Mutating a nanobody against a Thermoproteus UPF0248 protein

The target is the UPF0248 protein B7L68_05985 from Thermoproteus.

Target sequence: MGHTPRSSGRSSARGRLLRPDAGTSVNPIRGILNKLRWTGQRGSIVYVNRGSPGDLAEISTEELAEIGHGGFTTKSGAYIPYHRVVEIRDGEGKVLLKRRR

Starting nanobody, numbered sequentially rather than by an antibody scheme: QVKLEESGGGLVQAGGSLRLSCAASERTFSYPAMAWFRQAPGAEREFVAVIFRLSGYTYYADSVKGRFTISRDNAKVTVYLQMNNLKREDTAVYFCAVLEKVGSVGSPESYDYWGQGTQVTVSS

Modelled complex:
């Protein structure tokens, strides 16, 4: 079982400095989900449950288990690749990501 | 016990509008998705629209996109289908349905509870 590194931001008068890559290539969706989890925010994720357009599902971010490199797992054990995600909102309903259908 | 009661159906001229209502229970209204389906005589039940509880995200069949709007009213514990610019091919019995768990929103087999249906007939 691996240690989860803490994300830390660094800013200065010269602009925003990012720490070196902590062993991750950041998928934008992974970043959004990690930020929601880190800040204690609840959100919603709508995704294609299977390959057909009518196979949509929605979960609360409270149902996330692991937020991985290429996708996330749910507490029920399902694995959802990031390319299936259609929309993410924060706990106030603000759209953080929306993919054109 | 889960009860879904559709209302608002009727006879309307082509180009007209109707608003369908699906009265639910508080228990049913808390489920992840509520949807409208329709069935014309001799046809299989077909997906019309779905709304998700948490985000309010909506998704529509291509045949109704831009003309129909699904919505929720939490205070009245009701889901609506506003149908505008109605066409003869919209004639069908319209059913409200509830999806209790994750499944294909476009497949009738995924839905756990169904209303009795309300008839919509578009003339001319």
């Amino acid at each position: 079982m691996g240690h989860t590194p803490r994300s830390s931001g660094r800013s200065s008068a010269r602009g925003r400095l990012l720490r070196p890559d902590a062993g991750t290539s950041v998928n934008p969706i992974r970043g959004i989900l990690n930020k929601l989890r880190w800040t204690g925010q609840r959100g919603s994720i709508v995704y294609v449950n299977r390959g057909s357009p009518g196979d949509l599902a929605e979960i609360s971010t409270e149902e996330l288990a692991e937020i991985g490199h290429g996708g996330f797992t749910t507490k029920s054990g399902a694995y959802i690749p990031y390319h299936r995600v259609v929309e993410i909102r924060d706990g106030e309903g603000k759209v953080l990501l929306k993919r054109r259908r | 016990q889960v009860k879904l009661e559709e209302s608002g159906g009727g006879l309307v001229q082509a180009g007209g509008s109707l608003r369908l209502s699906c009265a639910a229970s508080e228990r049913t209204f808390s489920y992840p998705a509520m949807a409208w389906f329709r069935q014309a005589p001799g046809a299989e039940r077909e997906f019309v629209a779905v709304i998700f509880r948490l985000s309010g995200y909506t998704y529509y069949a291509d045949s109704v996109k831009g003309r129909f709007t699904i919505s929720r009213d939490n205070a009245k514990v009701t889901v609506y289908l506003q149908m505008n610019n109605l066409k003869r091919e919209d004639t069908a019995v319209y059913f409200c349905a509830v999806l209790e768990k994750v499944g294909s929103v476009g497949s009738p087999e995924s839905y756990d509870y169904w209303g009795q249906g309300t008839q919509v007939t578009v003339s001319s």

All structures and outcomes here are computed predictions, not measurements.

The first design carries L54F, in the binder's CDR2 loop. With this mutation, the binder is predicted to hold the target far more loosely. Binder L54 rests against target E58 and S60 and makes a backbone hydrogen bond to E58. The phenylalanine variant has no reliable bound structure, so we can only infer that a rigid ring fits poorly here. The starting nanobody remains the current lead.

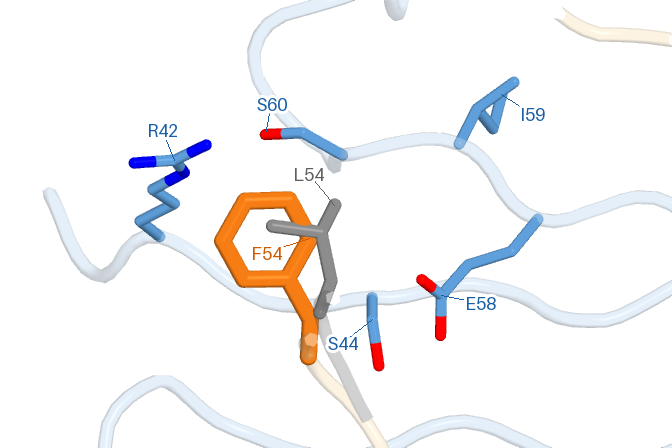
L54F beside target E58 and S60, with the old side chain in gray, the new one in orange and target residues in blue. The close-ups each come from a single predicted structure, whose polar contacts are dashed; the discussion ignores those that don't recur across predictions.

F52Y, also in CDR2, seems to hurt predicted binding badly. Binder F52 lies against target L56, A57 and E58. Tyrosine adds only a hydroxyl, yet the variant cannot be placed with confidence, perhaps because that group finds neither room nor a hydrogen-bond partner. F52 stays.

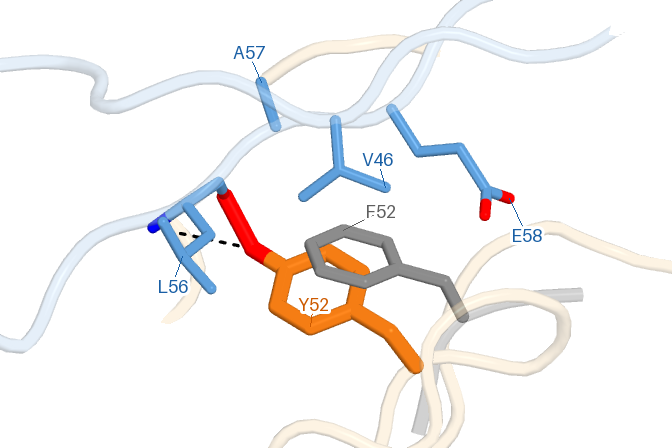
F52Y with target V46, L56, A57 and E58.

With Y59H, further along CDR2, the modelled complex is about as strong as before. Histidine covers target G54 and L56 as tyrosine does, and binder Y57 picks up a contact with target L56. A smaller ring apparently does the same job, and the current lead is unchanged.

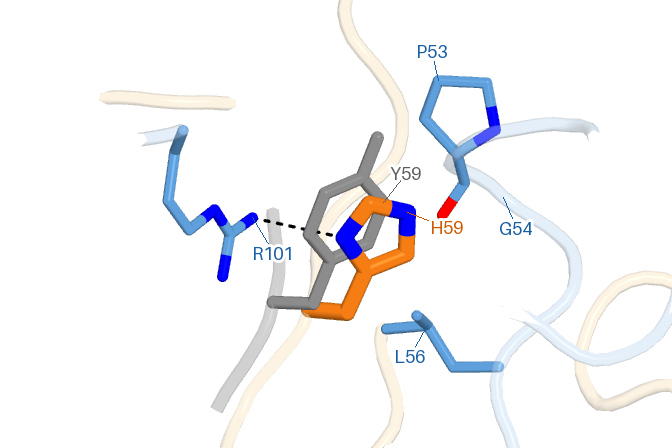
Y59H with target P53, G54, L56 and R101.

For G103R, in the binder's CDR3 loop, predicted affinity is roughly maintained. Both glycine and arginine only graze target N49 and L56, so the long side chain seems to find little to do. Binder S104 loses its hydrogen bond to target D55 at no evident net cost. The mutation is not kept.

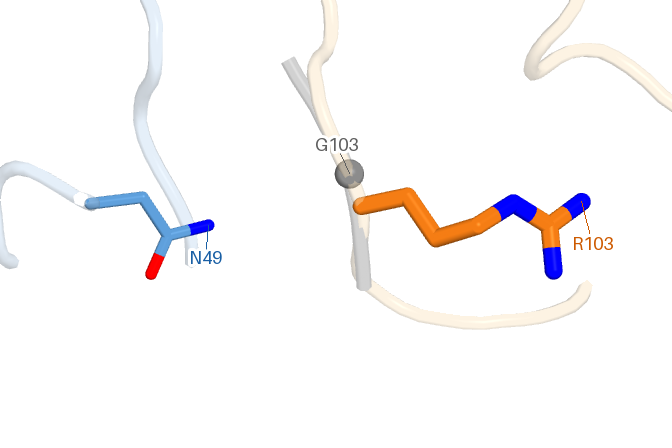
G103R near target N49.

Once F52N is introduced, the binder is expected to bind far more loosely. No trustworthy pose emerges. Asparagine is small and polar, and probably cannot replace the broad nonpolar face that phenylalanine presents to target L56, A57 and E58. The current lead stands.

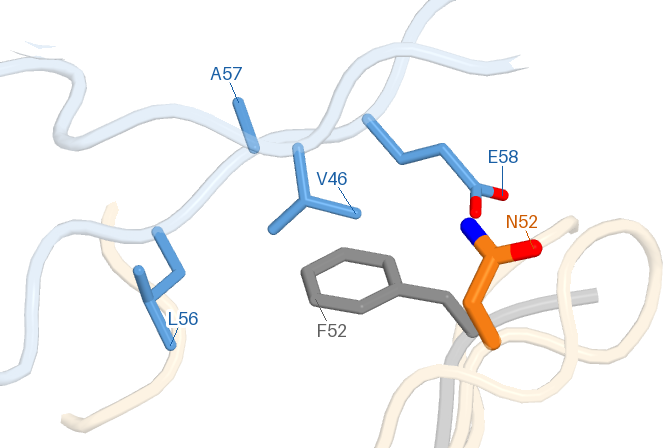
F52N, laid onto the earlier design's pose, with target V46, L56, A57 and E58.

V105R, in CDR3, appears to hurt predicted binding. Valine makes a hydrophobic contact with target L56, whereas arginine lies against target D55 and comes close to target R50. Repulsion between the two arginines is a plausible cause, and a new backbone hydrogen bond from binder G106 to target D55 does not make up the difference. V105 stays.

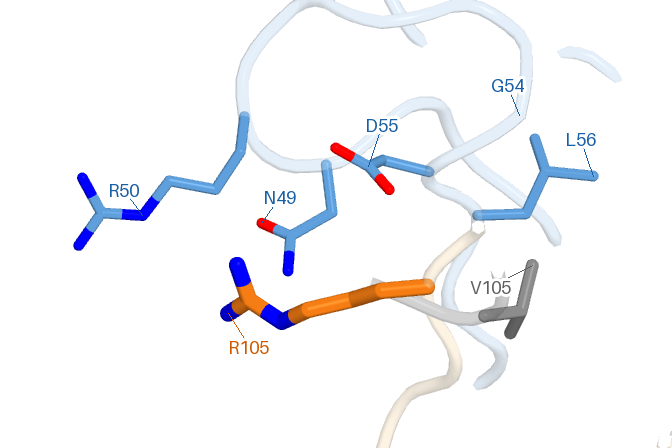
V105R with target R50, D55 and L56.

Owing to G106L, at the next CDR3 position, the modelled complex strengthens. Glycine offers a backbone-to-backbone hydrogen bond with target G54. Leucine instead nestles against target G54 and D55, while binder Y57 gains contact with target L56. Covering this target loop with a side chain seems worth more than the original bond. This design becomes the current lead.

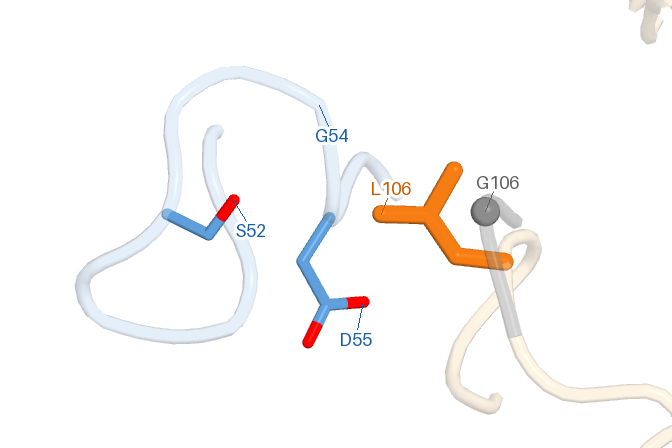
G106L with target S52, G54 and D55.

With S55V added in CDR2, predicted affinity falls sharply. Binder S55 hydrogen-bonds to target E58 through both its backbone and its side chain. Valine removes the hydroxyl and adds a branched, nonpolar group. Either change could matter, and there is no dependable pose to tell them apart. The mutation is dropped.

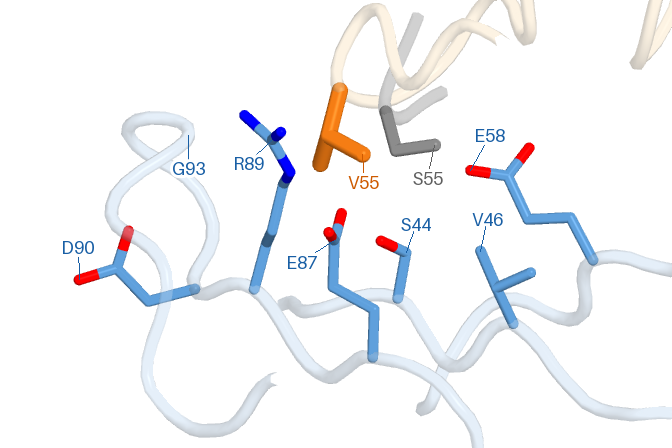
S55V with target S44, V46, E58 and R89.

Given V105G, the binder is predicted to bind about as well as the current lead. Valine's packing against target L56 disappears, but the glycine backbone hydrogen-bonds to target D55 and L56. Binder V102 reaches target I59, and binder S104 engages target N49 and D55. Meanwhile, binder Y57 and L106 lose contact with target L56 and G54, respectively. Gains and losses seem to cancel, and V105 stays.

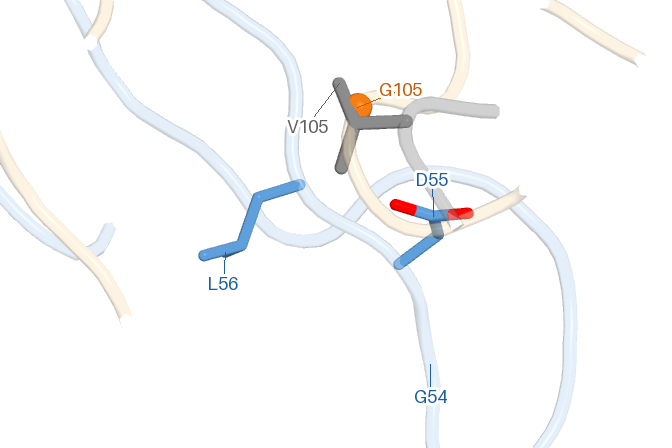
V105G with target G54, D55 and L56.

S104G, in CDR3, seems to help predicted binding. Serine's hydrogen bond to target D55 is lost, and glycine only brushes the target. The gains come from its neighbours: binder V102 now meets target I59, and binder V105 forms a backbone-to-backbone hydrogen bond with target L56. Glycine's small size and flexibility may let the loop settle along the target strand. The current lead now carries S104G and G106L.

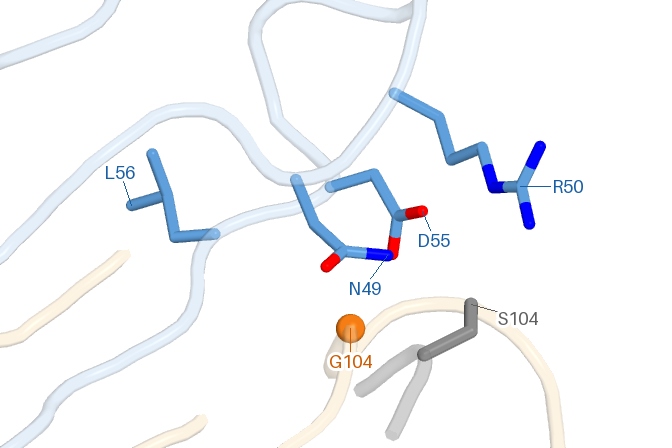
S104G with target N49, R50, D55 and L56.

With G103T, the modelled complex weakens greatly. Neither residue makes much contact itself, but the surrounding loop rearranges. Binder V102 shifts from target I59 to A57, and binder V105 and L106 lose backbone hydrogen bonds to target L56 and D55, respectively, although binder G104 gains one to D55. Arginine is tolerated here in the starting loop, so threonine's branching near the backbone may matter more than size, or the revised loop may be less forgiving. G103 stays.

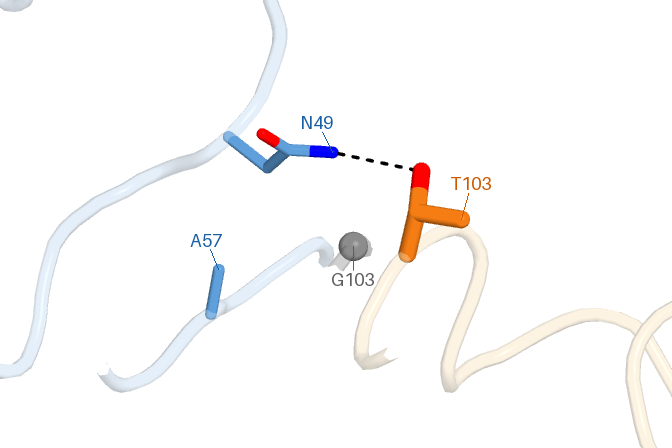
G103T near target N49 and A57.

The S55T design's predicted affinity drops steeply. Threonine keeps both kinds of hydrogen bond to target E58, adds a backbone bond to target R89, and presses against target S44, V46, E58 and R89. These contacts do not explain the loss. The extra methyl group may crowd the site, but the safer lesson is that more contacts need not mean a better design. S55 is retained.

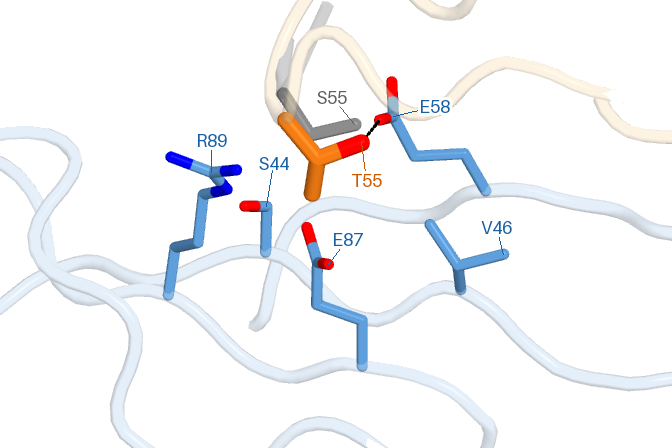
S55T with target S44, V46, E58 and R89.

Once G104V is made, the binder is expected to hold the target much more loosely. Valine sits against target D55, which glycine only skims, but binder V105 loses its backbone hydrogen bond to that residue, and binder L54 parts from target S44. Since glycine outperforms both serine and valine, a side chain here probably hinders the loop's fit. The current lead is unchanged.

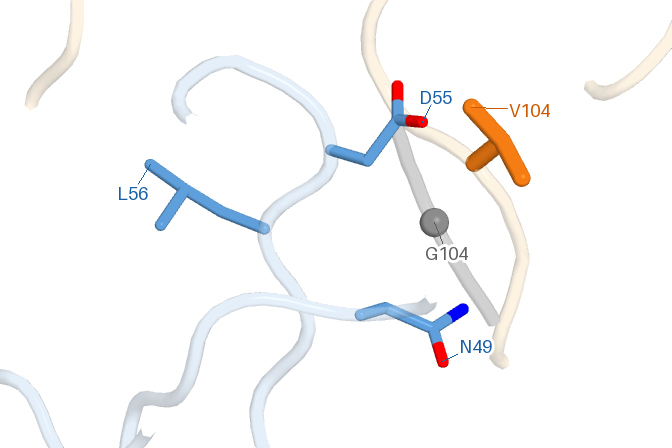
G104V with target N49, D55 and L56.

S55E appears to hurt predicted binding severely, and its bound structure is too uncertain to read. It replaces a hydroxyl that bonds to target E58 with a longer, negatively charged group that E58 would likely repel. Taken with valine and threonine, this suggests a site that needs both serine's hydroxyl and its compactness. The mutation is discarded.

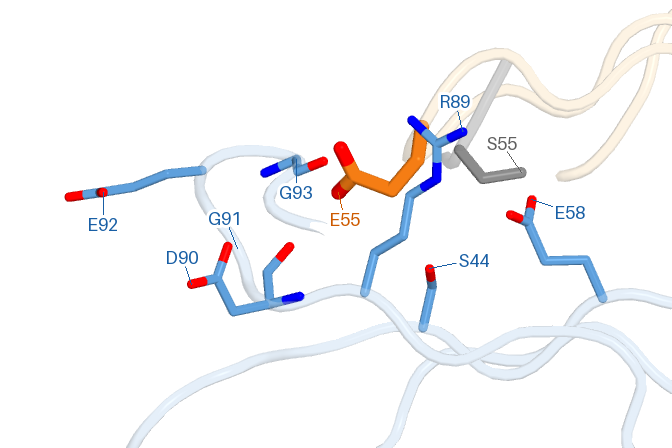
S55E with target S44, E58 and R89.

Owing to F52L, the modelled complex weakens. Leucine touches target V46 and E58 but lacks the ring's contacts with target L56 and A57. In CDR3, binder V105 loses its backbone bonds to target D55 and L56, and binder V102 slips from target I59 to A57. New contacts from binder R53 and L54 do not compensate. Hydrophobicity alone seems insufficient without phenylalanine's shape, and F52 stays.

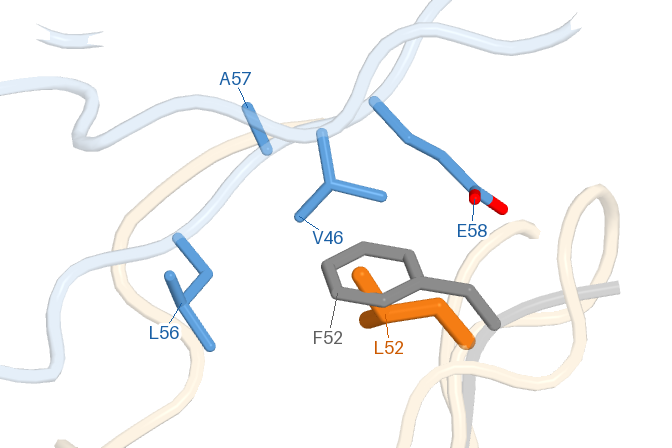
F52L with target V46, L56, A57 and E58.

For L106D, predicted affinity decreases greatly. Aspartate still touches target G54 but gives up leucine's packing and backbone hydrogen bond with target D55, plausibly because the two negative charges repel. Binder V105 trades its backbone bond to target D55 for one with G54, and binder Y57 and V102 lose their hold on target L56 and I59, respectively. L106 is retained.

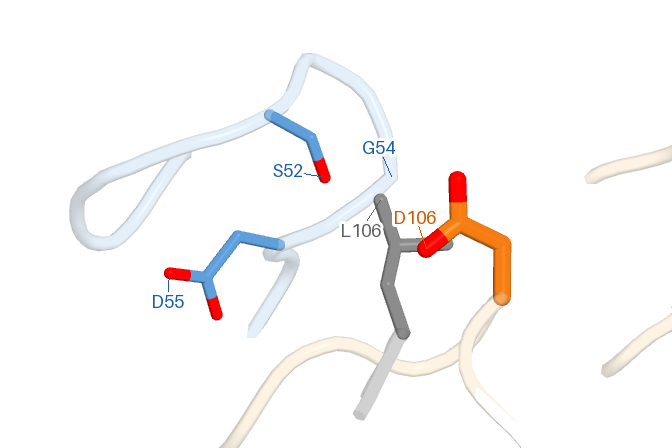
L106D with target S52, G54 and D55.

With P32N, in CDR1, the binder is predicted to bind more tightly. Proline scarcely reaches target E58, whereas asparagine hydrogen-bonds to that residue's backbone. An amide side chain suits an exposed backbone group on a strand, and with no other contact changing, this bond is the likely source of the gain. P32N joins S104G and G106L in the current lead.

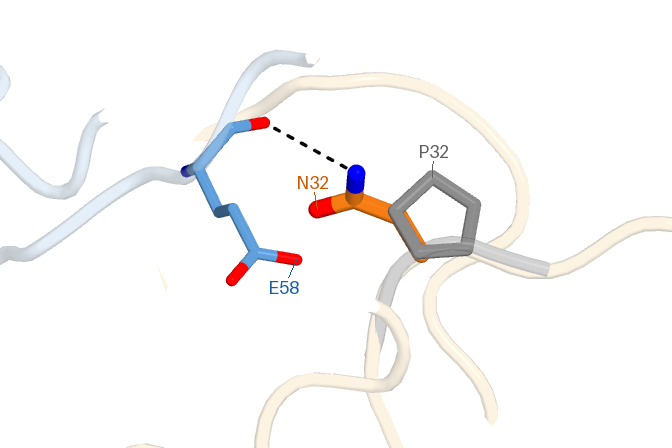
P32N near target E58.

G103A seems not to matter for predicted binding. Alanine, like glycine, makes only glancing contact with target L56 and A57, and the neighbouring contacts hold. This fits the idea that the position accepts side chains that do not branch near the backbone. The mutation is not carried forward.

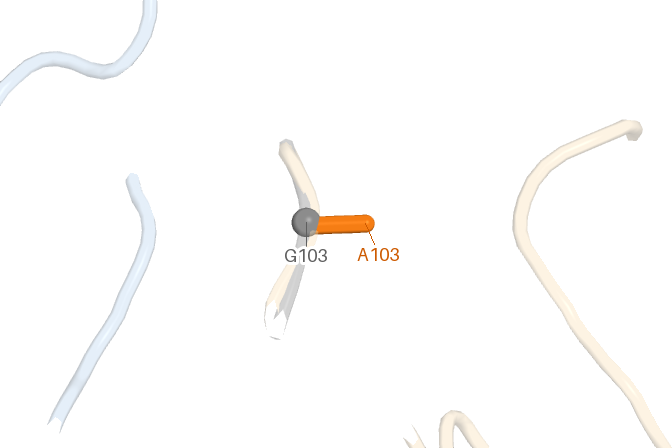
G103A, with no target residue close enough to be drawn.

The best design overall carries P32N, S104G and G106L. It is predicted to bind far better than the starting nanobody, and its interface is modelled with confidence.

Final sequence: QVKLEESGGGLVQAGGSLRLSCAASERTFSYNAMAWFRQAPGAEREFVAVIFRLSGYTYYADSVKGRFTISRDNAKVTVYLQMNNLKREDTAVYFCAVLEKVGGVLSPESYDYWGQGTQVTVSS

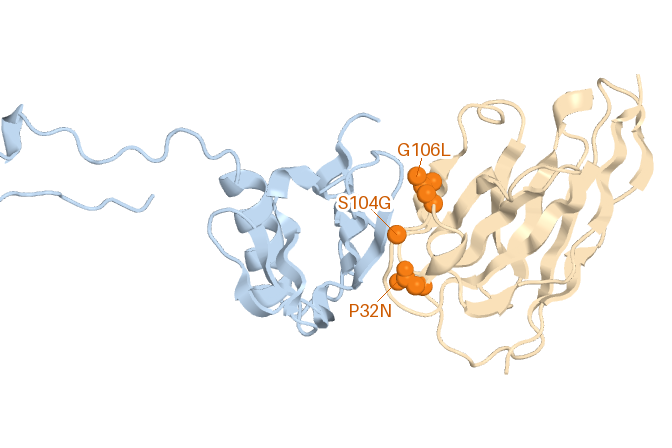
The whole final complex, with the target in pale blue, the binder in pale orange and the side chains that differ from the start as orange spheres.

The predictions favor a binder that grips the target strand from L56 to S60 and the G54 and D55 loop just before it. Target E58 is the hub, contacted by binder N32, F52, L54 and S55. Binder position 52 prefers phenylalanine to tyrosine, asparagine or leucine, and position 54 prefers leucine to the bulkier phenylalanine. Position 55 calls for serine's small hydroxyl side chain, with even threonine faring far worse, and position 32 benefits from an amide that reaches the target backbone. Binder Y57, never varied, covers target V46, L56, V86 and E87, while binder position 59 accepts either tyrosine or histidine.

In the binder's CDR3, the predictions favor glycine at 104, which appears to let the neighbouring backbone pair with target L56, and a nonpolar leucine at 106 over target G54 and D55. Valine or glycine serves at 105, and glycine or alanine at 103. They argue against side chains that branch near the backbone at binder positions 55, 103 and 104. They also argue against bringing like charges together, whether by an acid at binder 55 or 106, beside target E58 or D55, or by an arginine at binder 105, near target R50.